Scientist: An arginine on a helix marks this site on the MoaD/ThiS family protein from Ignisphaera aggregans, and the binder facing it is a nanobody.

The target is: MSSYRVSIIVKLTFLGHLKDIIGVKFLDIQISSKVKLGEFLRLALGMYPSLNRLLNNEGHITGEEVLVLINGIDINVFEDPYSELYIENSDEITFIPITHGGLTLLLG

The starting nanobody is: EVQLVESGGGLVQAGGSLRLSCVASGITLSGDLLAWYRQPPGNERDWVATIDGDIIQYADSVKGRFTVSRDNAKNTLYLQMNSLEPEDTATYYCWDVDYNIWGQGTLVTVSS

The two are predicted to dock like this:
């Protein structure tokens, strides 16, 4: 059993109405290998089906209504964040809804 | 028509083994993100395992006892279940995450 030790635990946090869409405010996702952000979120889709409300099949956020922060840093500061960023143990990923003009739009 | 059909469930004594199959028609499983889930009687569906290419993740409750594999020639996903415990009693479902298609489930009952 210990030979399959998990090396990476990542906390996902869903702010605002996103926690109601996902059904929880926090998720701890445990993976056995270092992967890029895109692959990490794709694996998470298989572990928590409600994530398909925010992510497409490649694990990418759809639409412009959600910010994704990793350890407090907006991933959009990177040119290709899903392919450039590696997920490390103890990383925190925060999903923050963005509302323009007081209107919240559904992802899709 | 696109379908996933699970089979291989049944009654088995604690400590025994079963192999579940999930056969796809209308789609090709190769390259897809796939998962096994289970629903114990009277409970919600629980994640069991996920496979994406060579990357396989298992729920802690099944690590070391369950093994996922795929046979692309038969368009089939497998779940080998060893050292079964009464707590493994559930209806087991396969899920093609990319197409968002679930199978109908196959019942596994583990008696003490």
């Amino acid at each position: 059993m210990s030979s399959y030790r998990v090396s990476i635990i990542v906390k996902l946090t869903f702010l605002g109405h996103l926690k109601d869409i996902i059904g929880v405010k926090f998720l701890d996702i445990q993976i056995s290998s270092k992967v890029k952000l895109g692959e990490f979120l794709r694996l998470a889709l298989g572990m928590y089906p409600s994530l398909n409300r925010l992510l497409n099949n490649e694990g990418h956020i759809t639409g412009e209504e959600v910010l994704v922060l990793i350890n407090g840093i907006d991933i959009n500061v990177f040119e290709d964040p899903y392919s450039e960023l590696y997920i490390e143990n103890s990383d925190e990923i925060t999903f923050i809804p963005i509302t323009h003009g007081g209107l919240t739009l559904l992802l899709g | 028509e696109v379908q996933l059909v699970e089979s291989g469930g049944g009654l088995v004594q604690a400590g025994g083994s079963l192999r579940l199959s999930c056969v796809a028609s209308g789609i090709t499983l190769s390259g897809d993100l796939l998962a096994w889930y289970r629903q114990p009687p009277g409970n919600e569906r629980d994640w069991v395992a996920t496979i994406d290419g060579d990357i396989i993740q298992y729920a802690d409750s099944v690590k070391g006892r369950f093994t996922v594999s795929r046979d692309n020639a038969k368009n089939t996903l497998y779940l080998q279940m060893n050292s079964l415990e009464p707590e493994d009693t559930a209806t087991y479902y396969c899920w093609d995450v990319d197409y968002n298609i679930w199978g109908q489930g196959t019942l596994v009952t583990v008696s003490s």

Colleague: That arginine is R42, numbering sequentially along each chain rather than by an antibody scheme. Nothing here is measured: structures and outcomes alike are computed. The nanobody's CDR loops and framework residues Y37 and W47 meet the target's helical stretch from E39 to P49, plus some neighbouring strand and loop residues. The starting design is our baseline.

Scientist: Could L33F, in CDR1, boost the nanobody's affinity for the target?

Colleague: No, it is predicted to reduce binding sharply. L33 rests against the target's R42, whereas the phenylalanine mutant has no reliable placement on the target. The rigid ring may fit poorly there, but without a trustworthy structure that is a guess.

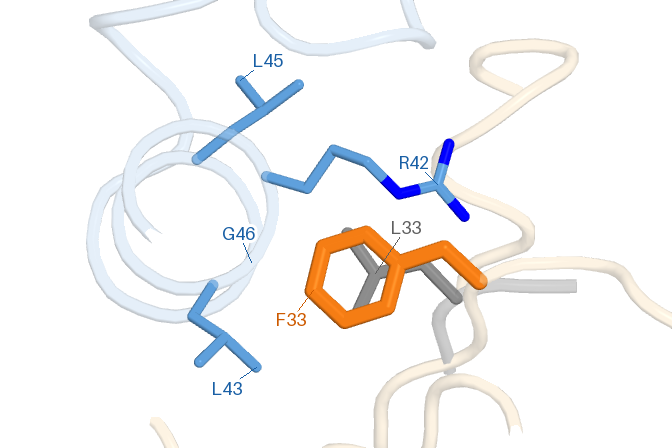
L33F beside target residues R42, L43, L45 and G46, with the old side chain gray, the new one orange and the target blue. Dashes in these pictures mark polar contacts in a single prediction; some don't hold up in repeat predictions, and the text doesn't count them.

Scientist: How's binding affected by D52L, in CDR2?

Colleague: Negatively, and by a lot, in the prediction. D52 forms a salt bridge with the target's R42 but sits near the like-charged E39. Leucine touches both, plus L43, without any charge. Despite some new contacts elsewhere, the binder's T50 and Q57 lose backbone hydrogen bonds to G46 and S32, respectively. Those losses and the missing salt bridge may outweigh the gains in this design.

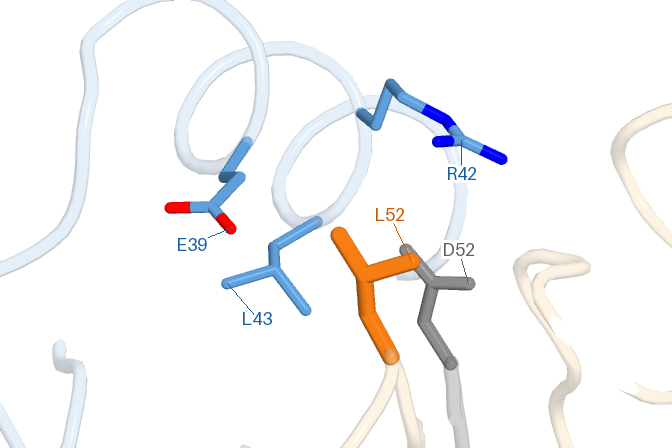
D52L with the target's E39, R42 and L43.

Scientist: I'd welcome your opinion on whether I56L+V97F pushes affinity up or down.

Colleague: Far down, by the prediction. I56 in CDR2 only grazes the target's S32, and V97 in CDR3 just brushes L45, G46 and N57. The mutant has no dependable binding position, so I can't blame either swap alone. The baseline is still the starting design.

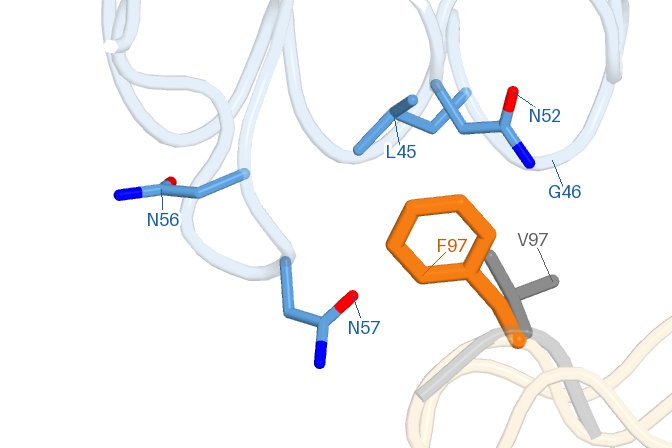
V97F laid onto the earlier design's pose, near the target's L45, G46, N52, N56 and N57.

Scientist: Is T50V, in CDR2, an upgrade over the baseline for binding?

Colleague: Yes, it's a predicted upgrade, and it becomes the baseline. Threonine hydrogen bonds to the backbone of the target's G46. Valine replaces the hydroxyl with a methyl and nestles against L43, G46 and M47, a greasy patch that seems to reward nonpolar contact more than that bond. The binder's Q57 also reaches L43, D52 touches E39 and D60 hydrogen bonds to Q30, though Y37 loses contact with P49.

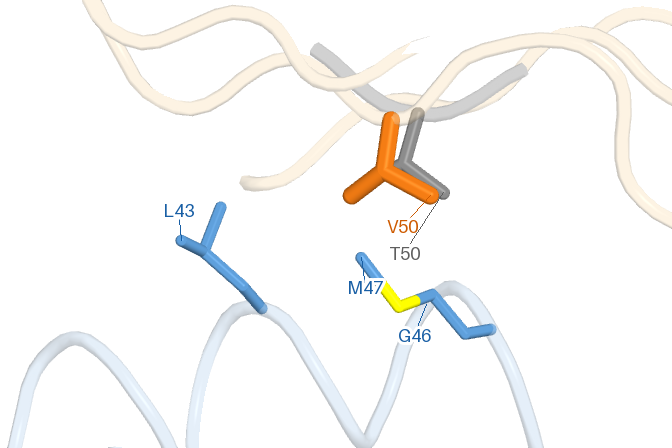
T50V with the target's L43, G46 and M47.

Scientist: How would you classify V50L+I56W for affinity: enhancing, neutral or detrimental?

Colleague: Detrimental, as modelled. Leucine meets the same target residues as valine, L43, G46 and M47, and tryptophan skims S32 just as isoleucine does. The binder's Y37 regains P49 while D52 loses its contact with E39. The extra bulk finds no new partners, but the contacts don't explain the drop or separate the swaps.

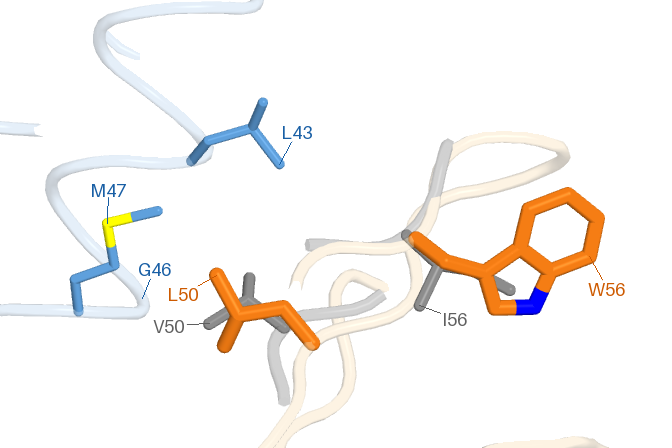
V50L+I56W, with the target's L43, G46 and M47 drawn.

Scientist: Does D98T, in CDR3, disrupt association with the target?

Colleague: Yes, association is predicted to weaken. D98 makes a salt bridge with the target's R42 and a hydrogen bond from its own backbone to N57. Threonine keeps that bond but has no charge to offer the arginine. With nothing else changing, the lost salt bridge is the likely cause.

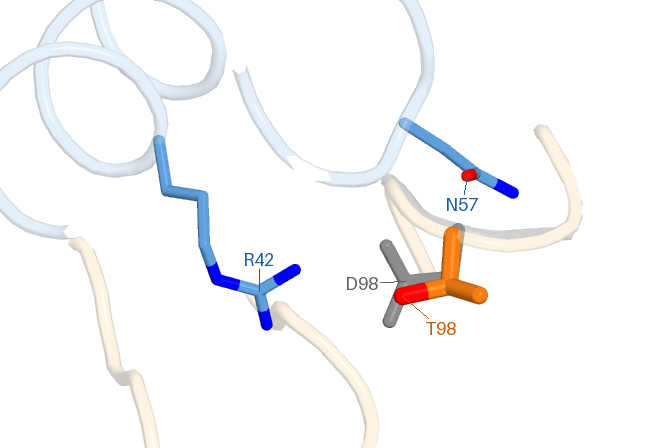
D98T with the target's R42 and N57.

Scientist: Could I55L+Q57E, both in CDR2, strengthen binding?

Colleague: Yes, the prediction is stronger binding, so both join V50 in the baseline. Leucine keeps isoleucine's contacts with the target's E39 and L43 and adds V35. Glutamate keeps glutamine's contacts with I31, L43 and M47 and its hydrogen bonds to the side chain and backbone of S32, while sitting more snugly against that serine. The binder's D52 also no longer lies close to E39. Fuller packing and less repulsion could both help, but neither swap can take the credit alone.

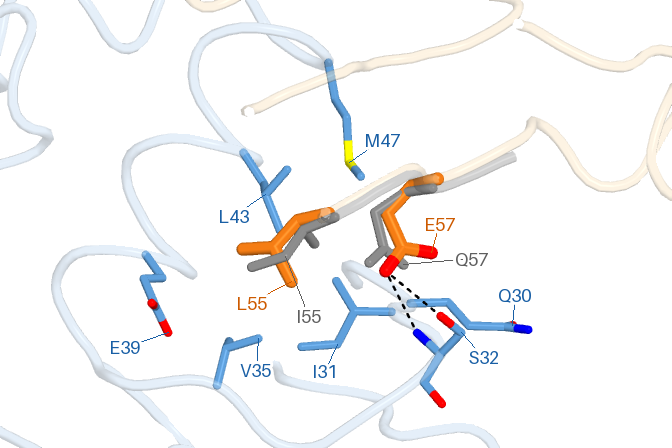
I55L+Q57E with the target's Q30, I31, S32, V35, E39, L43 and M47.

Scientist: How does binding respond to L33T?

Colleague: Very negatively, in the model. Threonine trades leucine's packing against the target's R42 for a hydrogen bond to it, and the binder's V97 picks up L45. Arginine has a long hydrocarbon stem beneath its charged tip, and a small polar residue probably covers it less well.

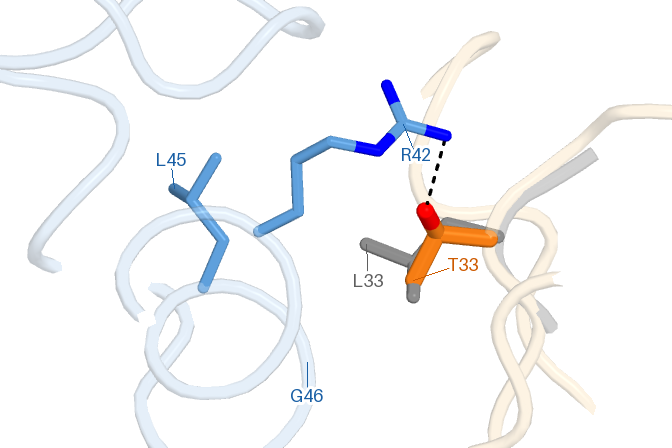
L33T with the target's R42, L45 and G46.

Scientist: And does L33Y push affinity up or down?

Colleague: The computed affinity goes steeply down. Leucine contacts only the target's R42, whereas tyrosine lies against R42, L43 and G46 and hydrogen bonds to their backbones. That looks richer, but the binder's V50 loses L43 and G31 loses its backbone hydrogen bond to R42. Taken with phenylalanine and threonine, this suggests a space suited to a medium aliphatic side chain.

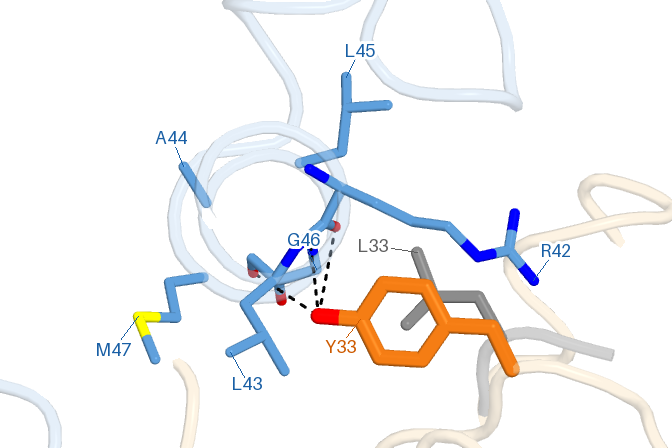
L33Y with the target's R42, L43, A44, L45, G46 and M47.

Scientist: Is W95Q, in CDR3, an upgrade over the baseline?

Colleague: No, it's a predicted downgrade. Tryptophan lies over the target's G46 and P49, while glutamine makes no lasting contact and the nanobody settles in a different pose. Glycine and proline offer surfaces that suit a broad ring, so W95 may help fix the orientation.

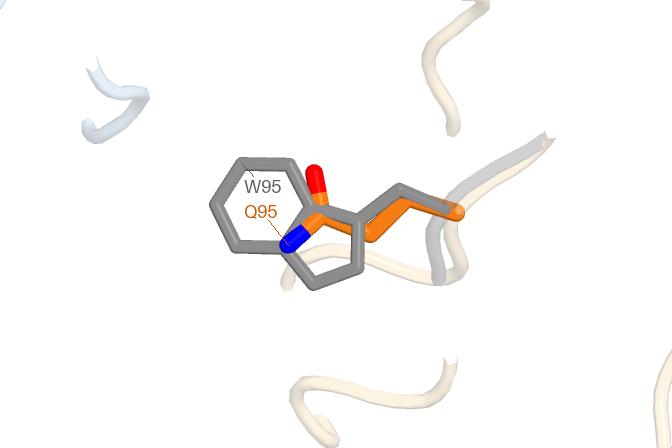
W95Q with the old binder laid onto the new pose, and no target residue close enough to draw.

Scientist: Would you call V50G enhancing, neutral or detrimental?

Colleague: Strongly detrimental to predicted affinity. Valine's contacts with the target's L43, G46 and M47 vanish, since glycine has no side chain to reach them. The binder's G31 also loses its hydrogen bond to R42, although V97 gains L45. The swap probably leaves a hollow over the hydrophobic patch.

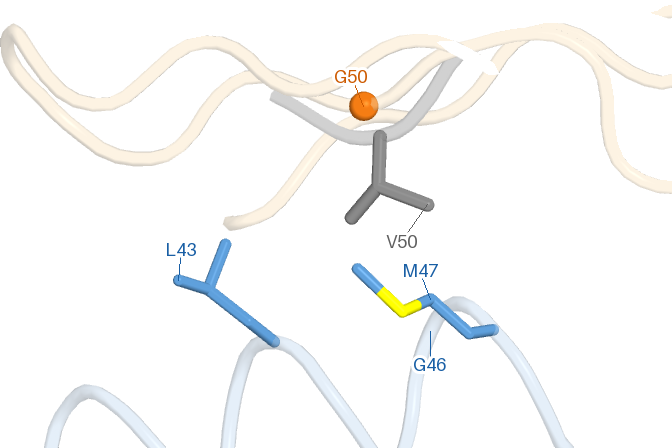
V50G with the target's L43, G46 and M47.

Scientist: Does D52L disrupt association when made on the current baseline?

Colleague: No, here association is predicted to improve, and L52 joins the baseline. Aspartate's salt bridge with the target's R42 gives way to leucine lying against both R42 and E39. The binder's G31 loses its bond to R42 and L55 loses L43, yet the trade pays.

The same swap does far worse on the starting design, which lacks V50, L55 and E57. There it costs backbone hydrogen bonds at binder positions 50 and 57. Here valine has no such bond to lose and E57 keeps its own, which may explain the reversal.

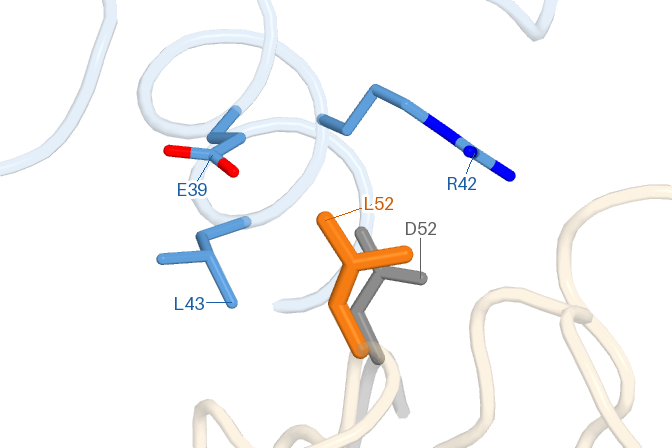
D52L with the target's E39, R42 and L43.

Scientist: Could going back with V50T boost affinity?

Colleague: No, it is expected to reduce binding. Threonine restores the hydrogen bond to the backbone of the target's G46 and keeps L43, but gives up valine's packing with G46 and M47. The binder's Y37 and L55 regain P49 and L43, respectively, apparently without making up for it. With either aspartate or leucine at position 52, the nonpolar option at 50 comes out ahead.

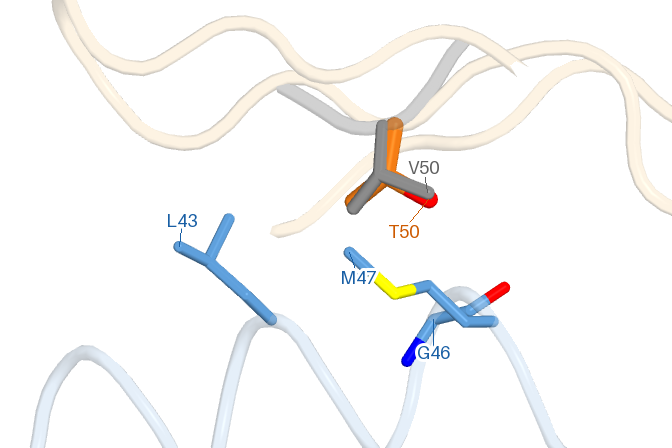
V50T with the target's L43, G46 and M47.

Scientist: How's binding affected by G31E, in CDR1?

Colleague: It isn't, really, as far as the prediction goes. Glycine is only in glancing contact with the target's R42, and so is glutamate. No salt bridge forms, so the added charge seems to go unused. The baseline keeps G31.

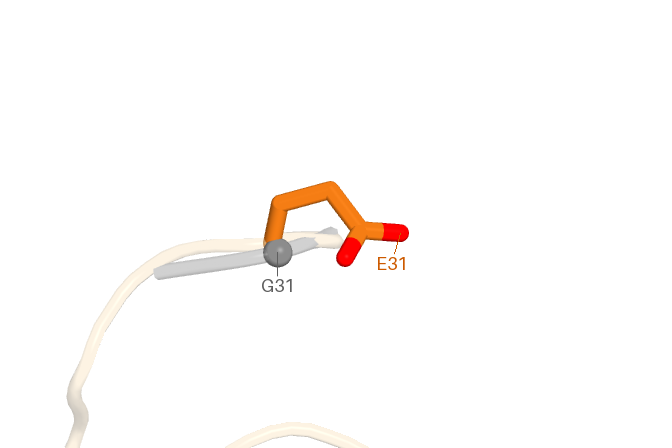
G31E, with no target residue close enough to draw.

Scientist: What's your opinion of D32E next door: affinity up or down?

Colleague: Neither direction, the model suggests. Aspartate sits at the fringe of the target's R42, and glutamate's extra carbon brings no firmer contact. The charge is unchanged too, and D32 stays.

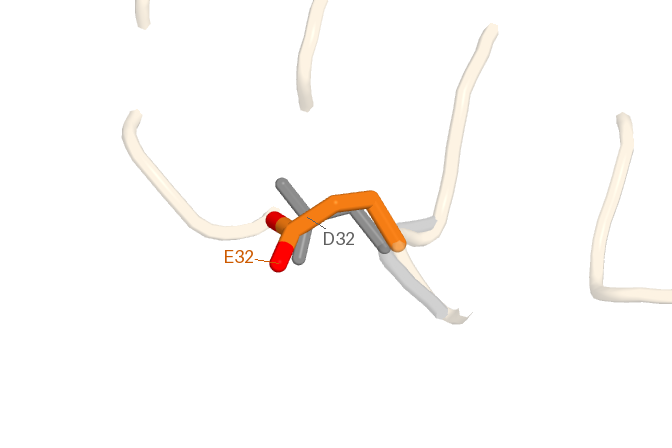
D32E, with no target residue near enough to be shown.

Scientist: Is L52I an upgrade over the baseline?

Colleague: No, the prediction makes it a downgrade. Leucine spans the target's E39 and R42, whereas isoleucine keeps R42 but exchanges E39 for L43, and the binder's Y37 regains P49. The two are the same size, so branching nearer the backbone probably gives a poorer fit.

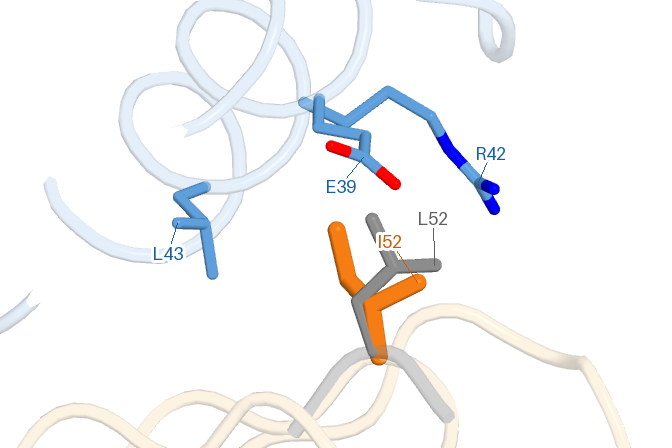
L52I with the target's E39, R42 and L43.

Scientist: Which design comes out best overall?

Colleague: The one carrying T50V+D52L+I55L+Q57E, all in CDR2. It is predicted to bind far better than the start, and its interface is modelled with confidence.

Its sequence is: EVQLVESGGGLVQAGGSLRLSCVASGITLSGDLLAWYRQPPGNERDWVAVILGDLIEYADSVKGRFTVSRDNAKNTLYLQMNSLEPEDTATYYCWDVDYNIWGQGTLVTVSS

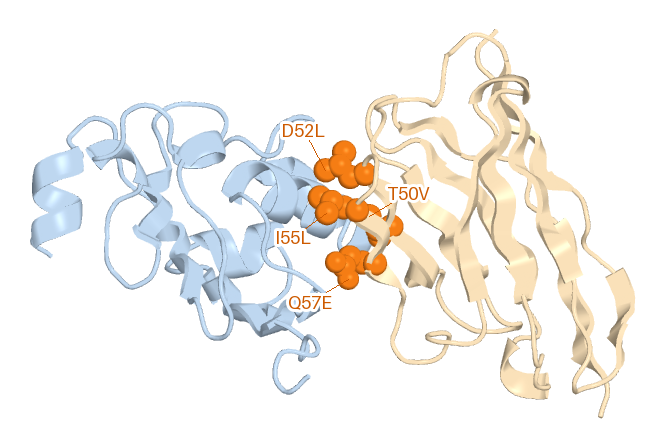
The whole final complex, with the target pale blue, the binder pale orange and the side chains that differ from the start as orange spheres.

Scientist: So what does this target want from a binder?

Colleague: The predictions favor well-fitted nonpolar cover along the helix, plus a charged partner for R42. Around that arginine, they favor the binder's L33 for packing and D98 for the salt bridge. Leucine is preferred at 52, against the target's E39 and R42, but only in the design that already has V50, L55 and E57.

The target's L43, G46 and M47 patch suits valine at binder position 50, and G46 and P49 suit the ring of W95. L55 and E57 are favored as a pair, reaching the target's V35 and hydrogen bonding to S32. The framework's Y37 bonds to the backbone of G46 and M47, and W47 leans on M47, though neither is varied here.

The predictions argue against aromatics or threonine at binder position 33, glycine or threonine at 50, isoleucine at 52, glutamine at 95 and losing the charge at 98. Glutamate at 31 or 32 adds nothing, and a new hydrogen bond is no bargain here when it comes at the expense of packing.